Engineer: The target is acyl carrier protein from the Terrabacteria group: MADAVFEKVRKIIVEQLGVEDDEVTLESSFIDDLGADSLDIVELIMALEEEFDIEIPDSEAEKISTVGDAVEYIKNNS

The starting nanobody, numbered sequentially rather than by an antibody scheme, is: AVQLQASGGGFVQPGGSLRLSCAASGFTVIDASMGWFRQAPGKEREFVSYISAGDGRTYYEDSVKGRFTISRDNSKNTVYLQMNSLRAEDTATYYCAARVRDPRTPRGELYWGQGTQVTVSS

Predicted complex (target, then binder):
């Protein structure tokens, strides 16, 4: 696997949203492409914070729309 | 049928307290992820508080941390939002939501209650 952060994020997304591995790309939108609802977003943020031992303030969470956004935030803050 | 009934809203002065209730039917609250959201006039609905299925882990929007407490009473099948130190910006319609597991879709579906109005004004 070329990107360990991406692979960990993908695993969390697959588990939480029940999507297929190949549906999760850096360009995938959580809401529009992966079908996340309002509680899914909260649970995803919590899972990412726990997995990577980071904090994602609400102001930063609002900027996370795609899987790539989440991966970039984690890389910049872990 | 899954139903969520939110209540407990009202008019309160700044610094006051209210407790919102979300009574559930059609599922058991311990088995659902549940949350409170709010919407002020002219604004988008925003997250307030969350309690996880099973172990009851809680999570709060930054501006309400330390003031609001989400809790669950399994004997009454009800989730509460205790709101202390209320401010004018907390004025909104408050909605409870639940993700209820369906045997056909293990991830579950999201259900919303009707809103209850909270108005904080002097």
């Amino acid at each position: 696997m070329a990107d360990a952060v991406f692979e960990k994020v993908r695993k969390i997304i697959v588990e939480q949203l029940g999507v297929e591995d190949d549906e999760v790309t850096l360009e995938s939108s959580f809401i529009d492409d992966l079908g996340a609802d309002s509680l899914d977003i909260v649970e995803l943020i919590m899972a990412l914070e726990e997995e990577f031992d980071i904090e994602i303030p609400d102001s930063e969470a609002e900027k996370i729309s795609t899987v790539g956004d989440a991966v970039e935030y984690i890389k910049n803050n872990s | 049928a899954v139903q969520l009934q939110a209540s407990g809203g009202g008019f309160v002065q700044p610094g006051g307290s209210l407790r919102l209730s979300c009574a559930a039917s059609g599922f058991t609250v311990i088995d659902a992820s549940m949350g409170w959201f709010r919407q002020a006039p002219g604004k988008e609905r925003e997250f307030v508080s969350y309690i996880s299925a099973g172990d009851g882990r809680t999570y709060y929007e930054d501006s309400v941390k330390g003031r609001f407490t989400i809790s669950r009473d399994n004997s009454k099948n009800t989730v509460y939002l205790q709101m202390n130190s209320l401010r004018a910006e907390d004025t909104a319609t408050y909605y409870c939501a639940a993700r209820v597991r369906d045997p056909r879709t293990p991830r579950g579906e999201l259900y919303w209650g009707q809103g209850t109005q909270v108005t904080v004004s002097s």

Analyst: All structures and binding outcomes here are computed, not measured.

Engineer: Does changing the binder's serine 33 to methionine favour or disfavour binding?

Analyst: It disfavours predicted binding, so the starting design remains the current lead. Ser33, in CDR1, hydrogen-bonds to target Glu43, whereas methionine only rests against it. Losing that polar partner may be the cost in this background.

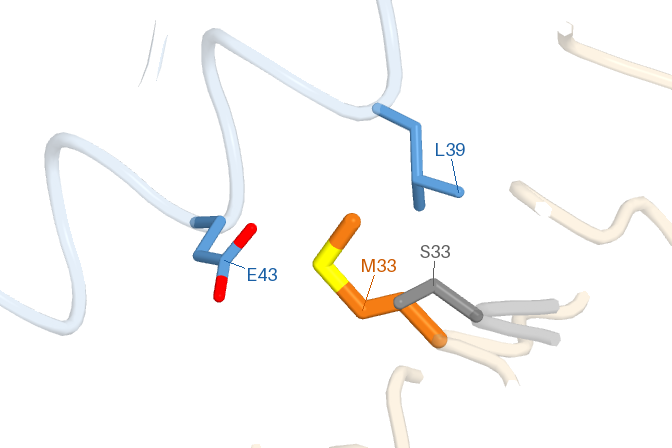
Serine 33 to methionine, with the old side chain gray, the new one orange and target Leu39 and Glu43 blue. These views use one predicted model apiece and draw its polar contacts as dashes; the text counts only contacts that most of the models share.

Engineer: If we change serine 33 to glycine, does binding suffer?

Analyst: No, predicted binding improves, and this becomes the current lead. Glycine also gives up the Glu43 hydrogen bond, so that bond is dispensable. Binder Tyr59 gains contact with target Ile45 and hydrogen bonds to the backbone of Ile56 and Asp58, suggesting that the nanobody settles differently.

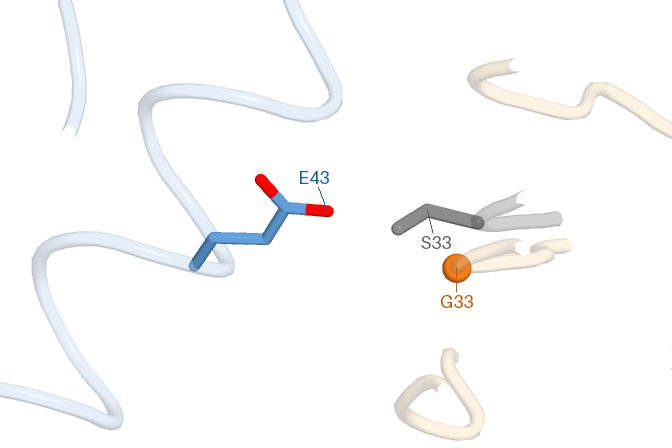
Serine 33 to glycine, beside target Glu43.

Engineer: True or false: alanine 98 to serine makes a weaker binder.

Analyst: False; modelled binding barely shifts, and alanine stays. Either residue at this CDR3 position only grazes target Leu39, so the added hydroxyl seems to have little to do.

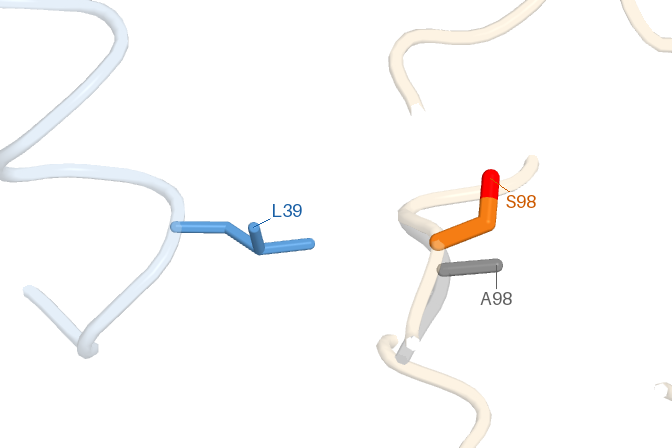
Alanine 98 to serine, near target Leu39.

Engineer: I'm curious whether glycine 35 to glutamate, with arginine 107 to tyrosine, holds the target more firmly.

Analyst: No, far less firmly by prediction, so both are dropped. In the current lead, CDR1's Gly35 has no lasting target contact, while CDR3's Arg107 forms a salt bridge with target Asp40 and hydrogen-bonds to the target backbone at Leu17 and Gly35. The variant cannot be placed reliably, and this round cannot separate the substitutions.

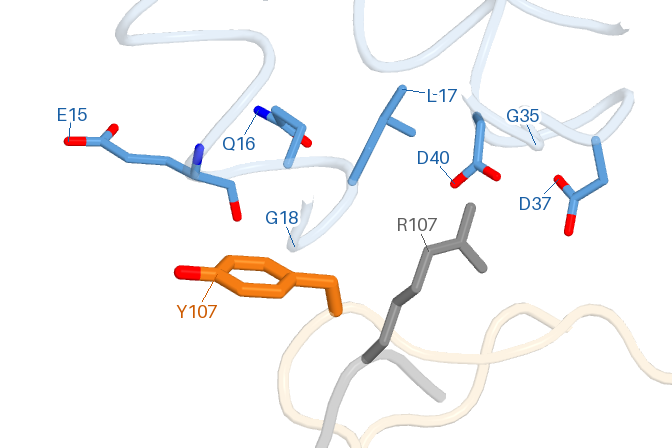
Arginine 107 to tyrosine, overlaid on the earlier design's pose, with target Leu17, Gly35 and Asp40.

Engineer: Would swapping the current lead for the arginine 99 to lysine variant improve our hit?

Analyst: Yes, a predicted improvement, and it carries forward. Both side chains at this CDR3 position form salt bridges with target Asp37 and Asp40, while binder Arg57 loses its bridge to target Glu50. Lysine's compact charged group may suit the paired aspartates, but the contacts don't explain the gain.

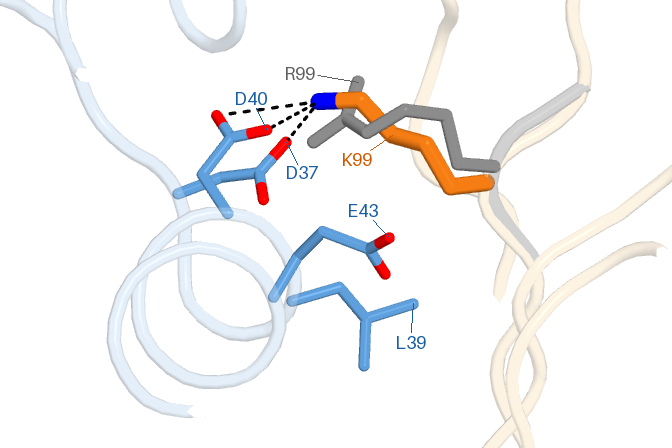
Arginine 99 to lysine, with target Asp37, Leu39, Asp40 and Glu43.

Engineer: Does threonine 58 to leucine disrupt the binder's association with the target?

Analyst: Yes, severely in the model, so threonine stays. This CDR2 residue brushes target Met46, and leucine makes no stable contact. The damage may be indirect: neighbouring Tyr59 loses its hold on target Ile45 and the backbone of Ile56 and Asp58.

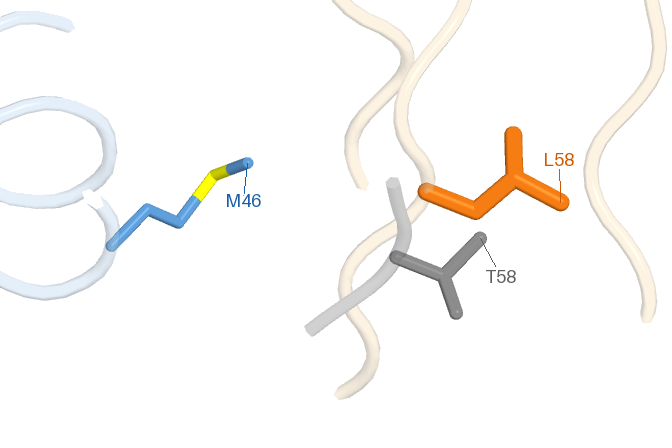
Threonine 58 to leucine, near target Met46.

Engineer: Do arginine 57 to tyrosine, alanine 98 to isoleucine and arginine 107 to asparagine together favour or disfavour binding?

Analyst: They strongly disfavour predicted binding, and none is kept. Beforehand, CDR2's Arg57 lies against target Met46, Ala98 skims Leu39, and Arg107 pairs with Asp40. The variant has no trustworthy pose. Removing two positive charges facing an acidic surface is a plausible cause, though no single substitution can be blamed.

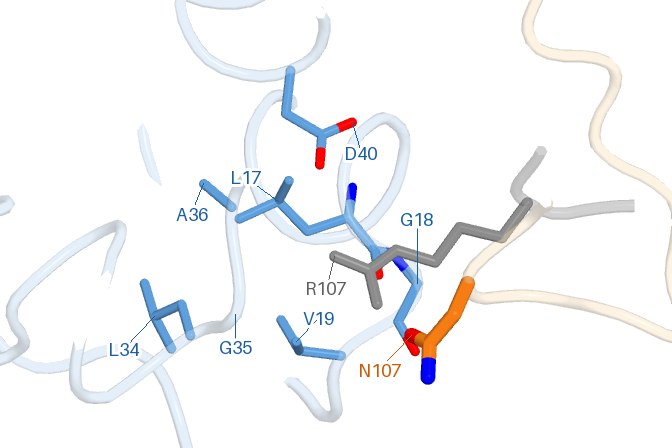
Arginine 107 to asparagine, with target Leu17, Gly35 and Asp40.

Engineer: If we combine threonine 58 to leucine, tyrosine 59 to lysine and aspartate 102 to serine, does binding suffer?

Analyst: No, it is predicted to improve, and all three enter the current lead. In CDR2, Lys59 keeps tyrosine's packing against target Val42 and Met46, but trades the backbone hydrogen bonds for a salt bridge with Glu49. Binder Arg57 also gains a bridge to target Glu43.

Position 58 still hardly reaches the target, and 102, in CDR3, has no persistent contact before or after. Leucine may be acceptable now because position 59 no longer relies on the bonds it disturbed, but the credit belongs to the combination.

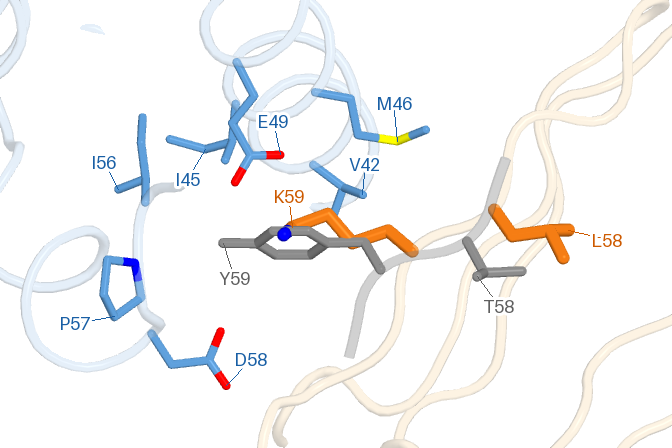
Tyrosine 59 to lysine and threonine 58 to leucine, with target Val42, Met46 and Glu49.

Engineer: True or false: leucine 110 to tyrosine makes a weaker binder.

Analyst: True, it is predicted to be much weaker, so leucine stays. Leu110, in CDR3, sits against target Asp37 and Leu39. Tyrosine leaves Leu39 and hydrogen-bonds to Asp40, while binder Lys99 exchanges its Asp37 bridge for one with Glu43. The larger ring appears to upset both hydrophobic packing and charge pairing.

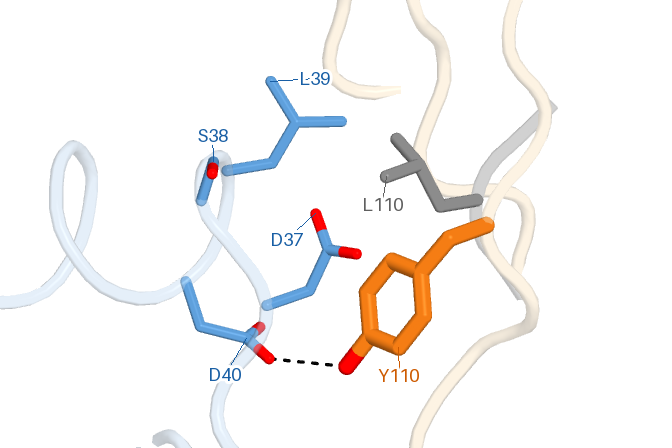
Leucine 110 to tyrosine, with target Asp37, Leu39 and Asp40.

Engineer: Is the target held more firmly with leucine 58 to threonine, lysine 99 to arginine and serine 102 to glycine?

Analyst: No, far less firmly in the prediction, and the current lead stands. Arg99 retains the bridges to target Asp37 and Asp40 but lacks lysine's packing against Asp37, and binder Arg57 loses its Glu43 bridge. Positions 58 and 102 remain peripheral. This agrees with the earlier preference for lysine without isolating it.

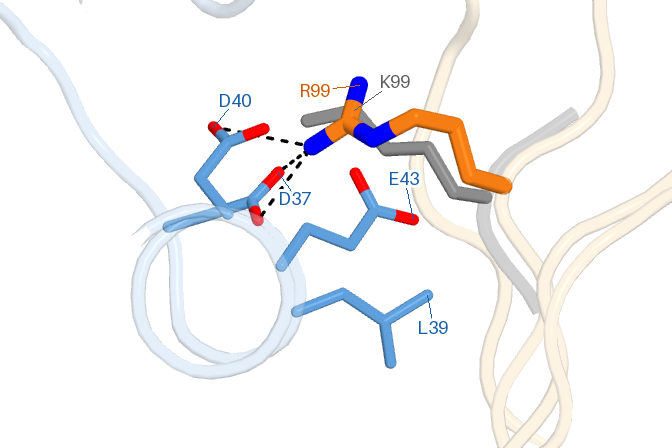
Lysine 99 to arginine, with target Asp37 and Asp40.

Engineer: Would swapping the current lead for the serine 52 to tyrosine variant improve our hit?

Analyst: No, a large predicted setback, so serine stays. Ser52, in CDR2, scarcely meets target Glu43. Tyrosine hydrogen-bonds to that residue's backbone and presses against it and Met46, but binder Arg57 loses its contacts with both. The ring probably competes for arginine's space.

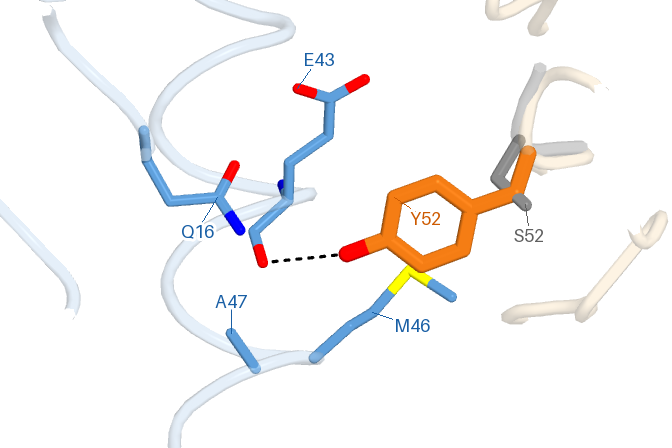
Serine 52 to tyrosine, with target Glu43, Met46 and Ala47.

Engineer: Does tyrosine 50 to phenylalanine disrupt association?

Analyst: No, modelled association is essentially unaffected, and the current lead keeps tyrosine. Either ring at this CDR2 position covers target Leu39, Val42, Glu43 and Met46. The hydroxyl's bond to Glu43 disappears, as does binder Arg57's salt bridge, suggesting that ring packing matters more than either.

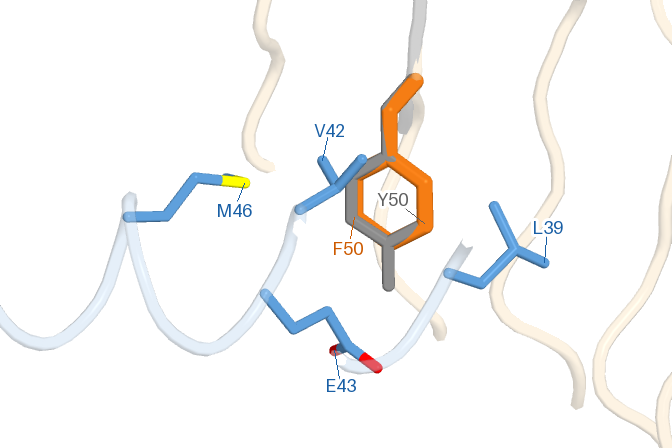
Tyrosine 50 to phenylalanine, with target Leu39, Val42, Glu43 and Met46.

Engineer: Does arginine 107 to tyrosine, on its own, favour or disfavour binding?

Analyst: Neither, by prediction, so arginine stays. Tyrosine gives up the bridge to target Asp40 and the backbone bond to Leu17, instead lying along Gln16, Leu17 and Gly18, which may compensate. This points to glutamate at binder position 35, alone or in combination, as the trouble in the earlier round.

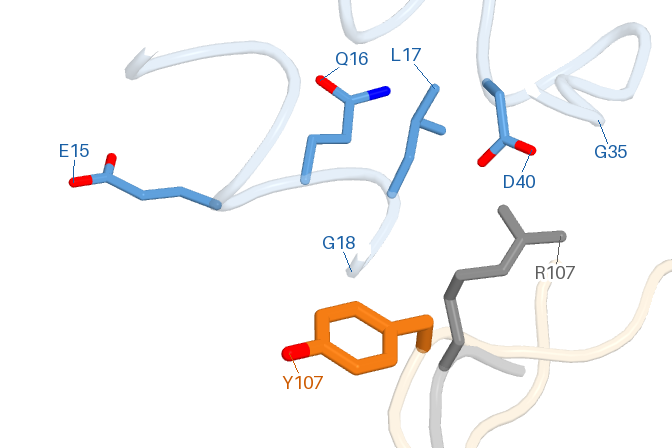
Arginine 107 to tyrosine, with target Gln16, Leu17, Gly18 and Asp40.

Engineer: If we change arginine 57 to valine and lysine 59 to tyrosine, does binding suffer?

Analyst: Yes, predicted binding suffers greatly, and neither is kept. Both positions still touch target Met46, and 59 still touches Val42, but the bridges to Glu43 and Glu49 vanish. Lost charge pairing is a likely cause, although this also recreates the binder's Leu58 and Tyr59 combination that fares badly earlier.

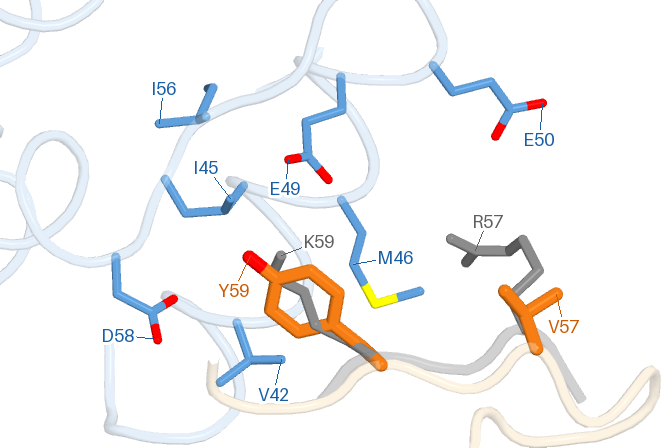
Arginine 57 to valine and lysine 59 to tyrosine, with target Val42, Met46 and Glu49.

Engineer: True or false: glycine 33 to methionine, with arginine 101 to lysine, makes a weaker binder.

Analyst: False, it is predicted to be stronger and becomes the current lead. Where glycine only grazes target Leu39, methionine packs against Leu39 and Glu43. Binder Lys99 adds packing against target Asp40, while position 101, in CDR3, has no consistent contact either way. Methionine hurts in the starting design, so its value may depend on the intervening substitutions or on Lys101.

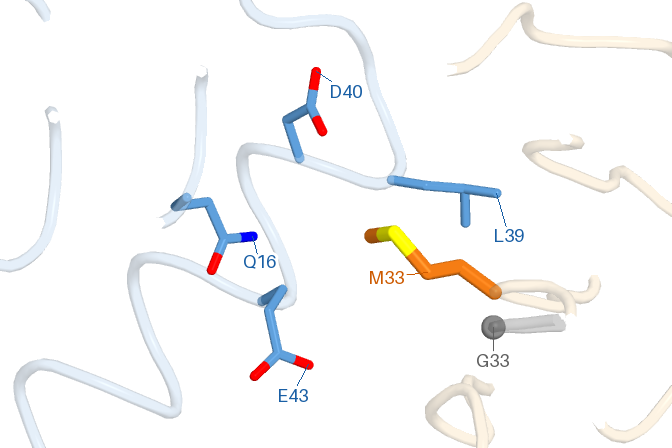
Glycine 33 to methionine, with target Leu39, Asp40 and Glu43.

Engineer: I'm curious whether leucine 110 to aspartate leaves the target bound more firmly.

Analyst: No, far less firmly in the model, so leucine stays. Aspartate loses the packing against target Asp37 and Leu39 and puts a negative charge beside Asp37, probably repelling it. New hydrogen bonds from binder Lys101 and Arg107 to the target backbone do not make up for it.

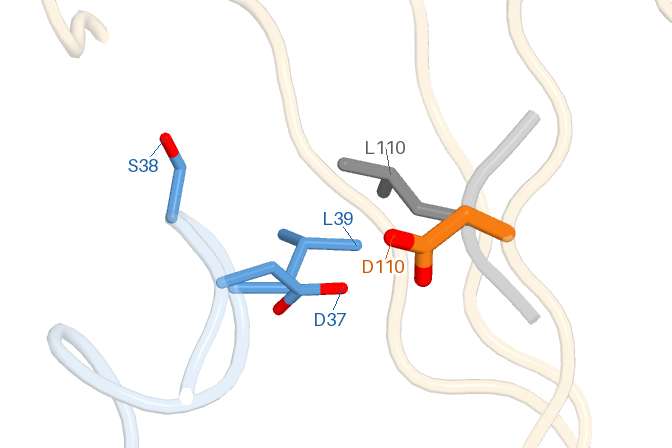
Leucine 110 to aspartate, with target Asp37, Ser38 and Leu39.

Engineer: Which design is best overall?

Analyst: The current lead, carrying Met33, Leu58, Lys59, Lys99, Lys101 and Ser102. It is predicted to bind far better than the start, with a confidently modelled interface. Its sequence is: AVQLQASGGGFVQPGGSLRLSCAASGFTVIDAMMGWFRQAPGKEREFVSYISAGDGRLKYEDSVKGRFTISRDNSKNTVYLQMNSLRAEDTATYYCAAKVKSPRTPRGELYWGQGTQVTVSS

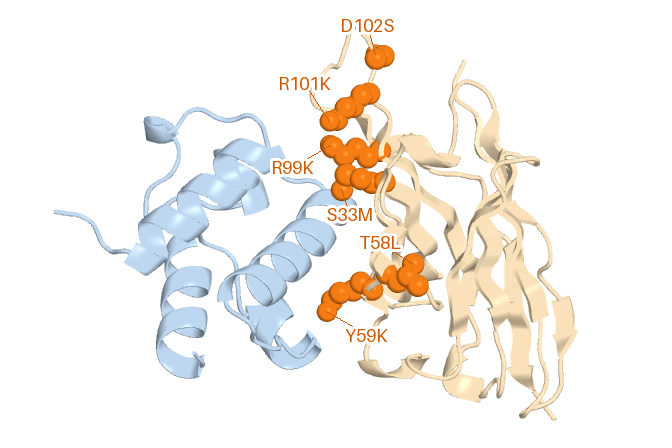
The whole final complex, with the target pale blue, the binder pale orange and side chains that differ from the start as orange spheres.

Engineer: What does this target want from a binder?

Analyst: The predictions favour a hydrophobic centre bordered by positive charge. An aromatic ring at binder position 50 covers target Leu39, Val42 and Met46, supported by Leu110, the untested framework residues Phe37 and Phe47 and, in this background, Met33. Around them, binder Lys99 pairs with target Asp37 and Asp40, Lys59 with Glu49, and Arg57 with Glu43. Position 107 accepts arginine or tyrosine.

On the binder, they argue against aspartate or tyrosine at 110, a bulky ring at 52, removing the positive charges at 57 and 59 together, Leu58 beside Tyr59 and, less certainly, glutamate at 35.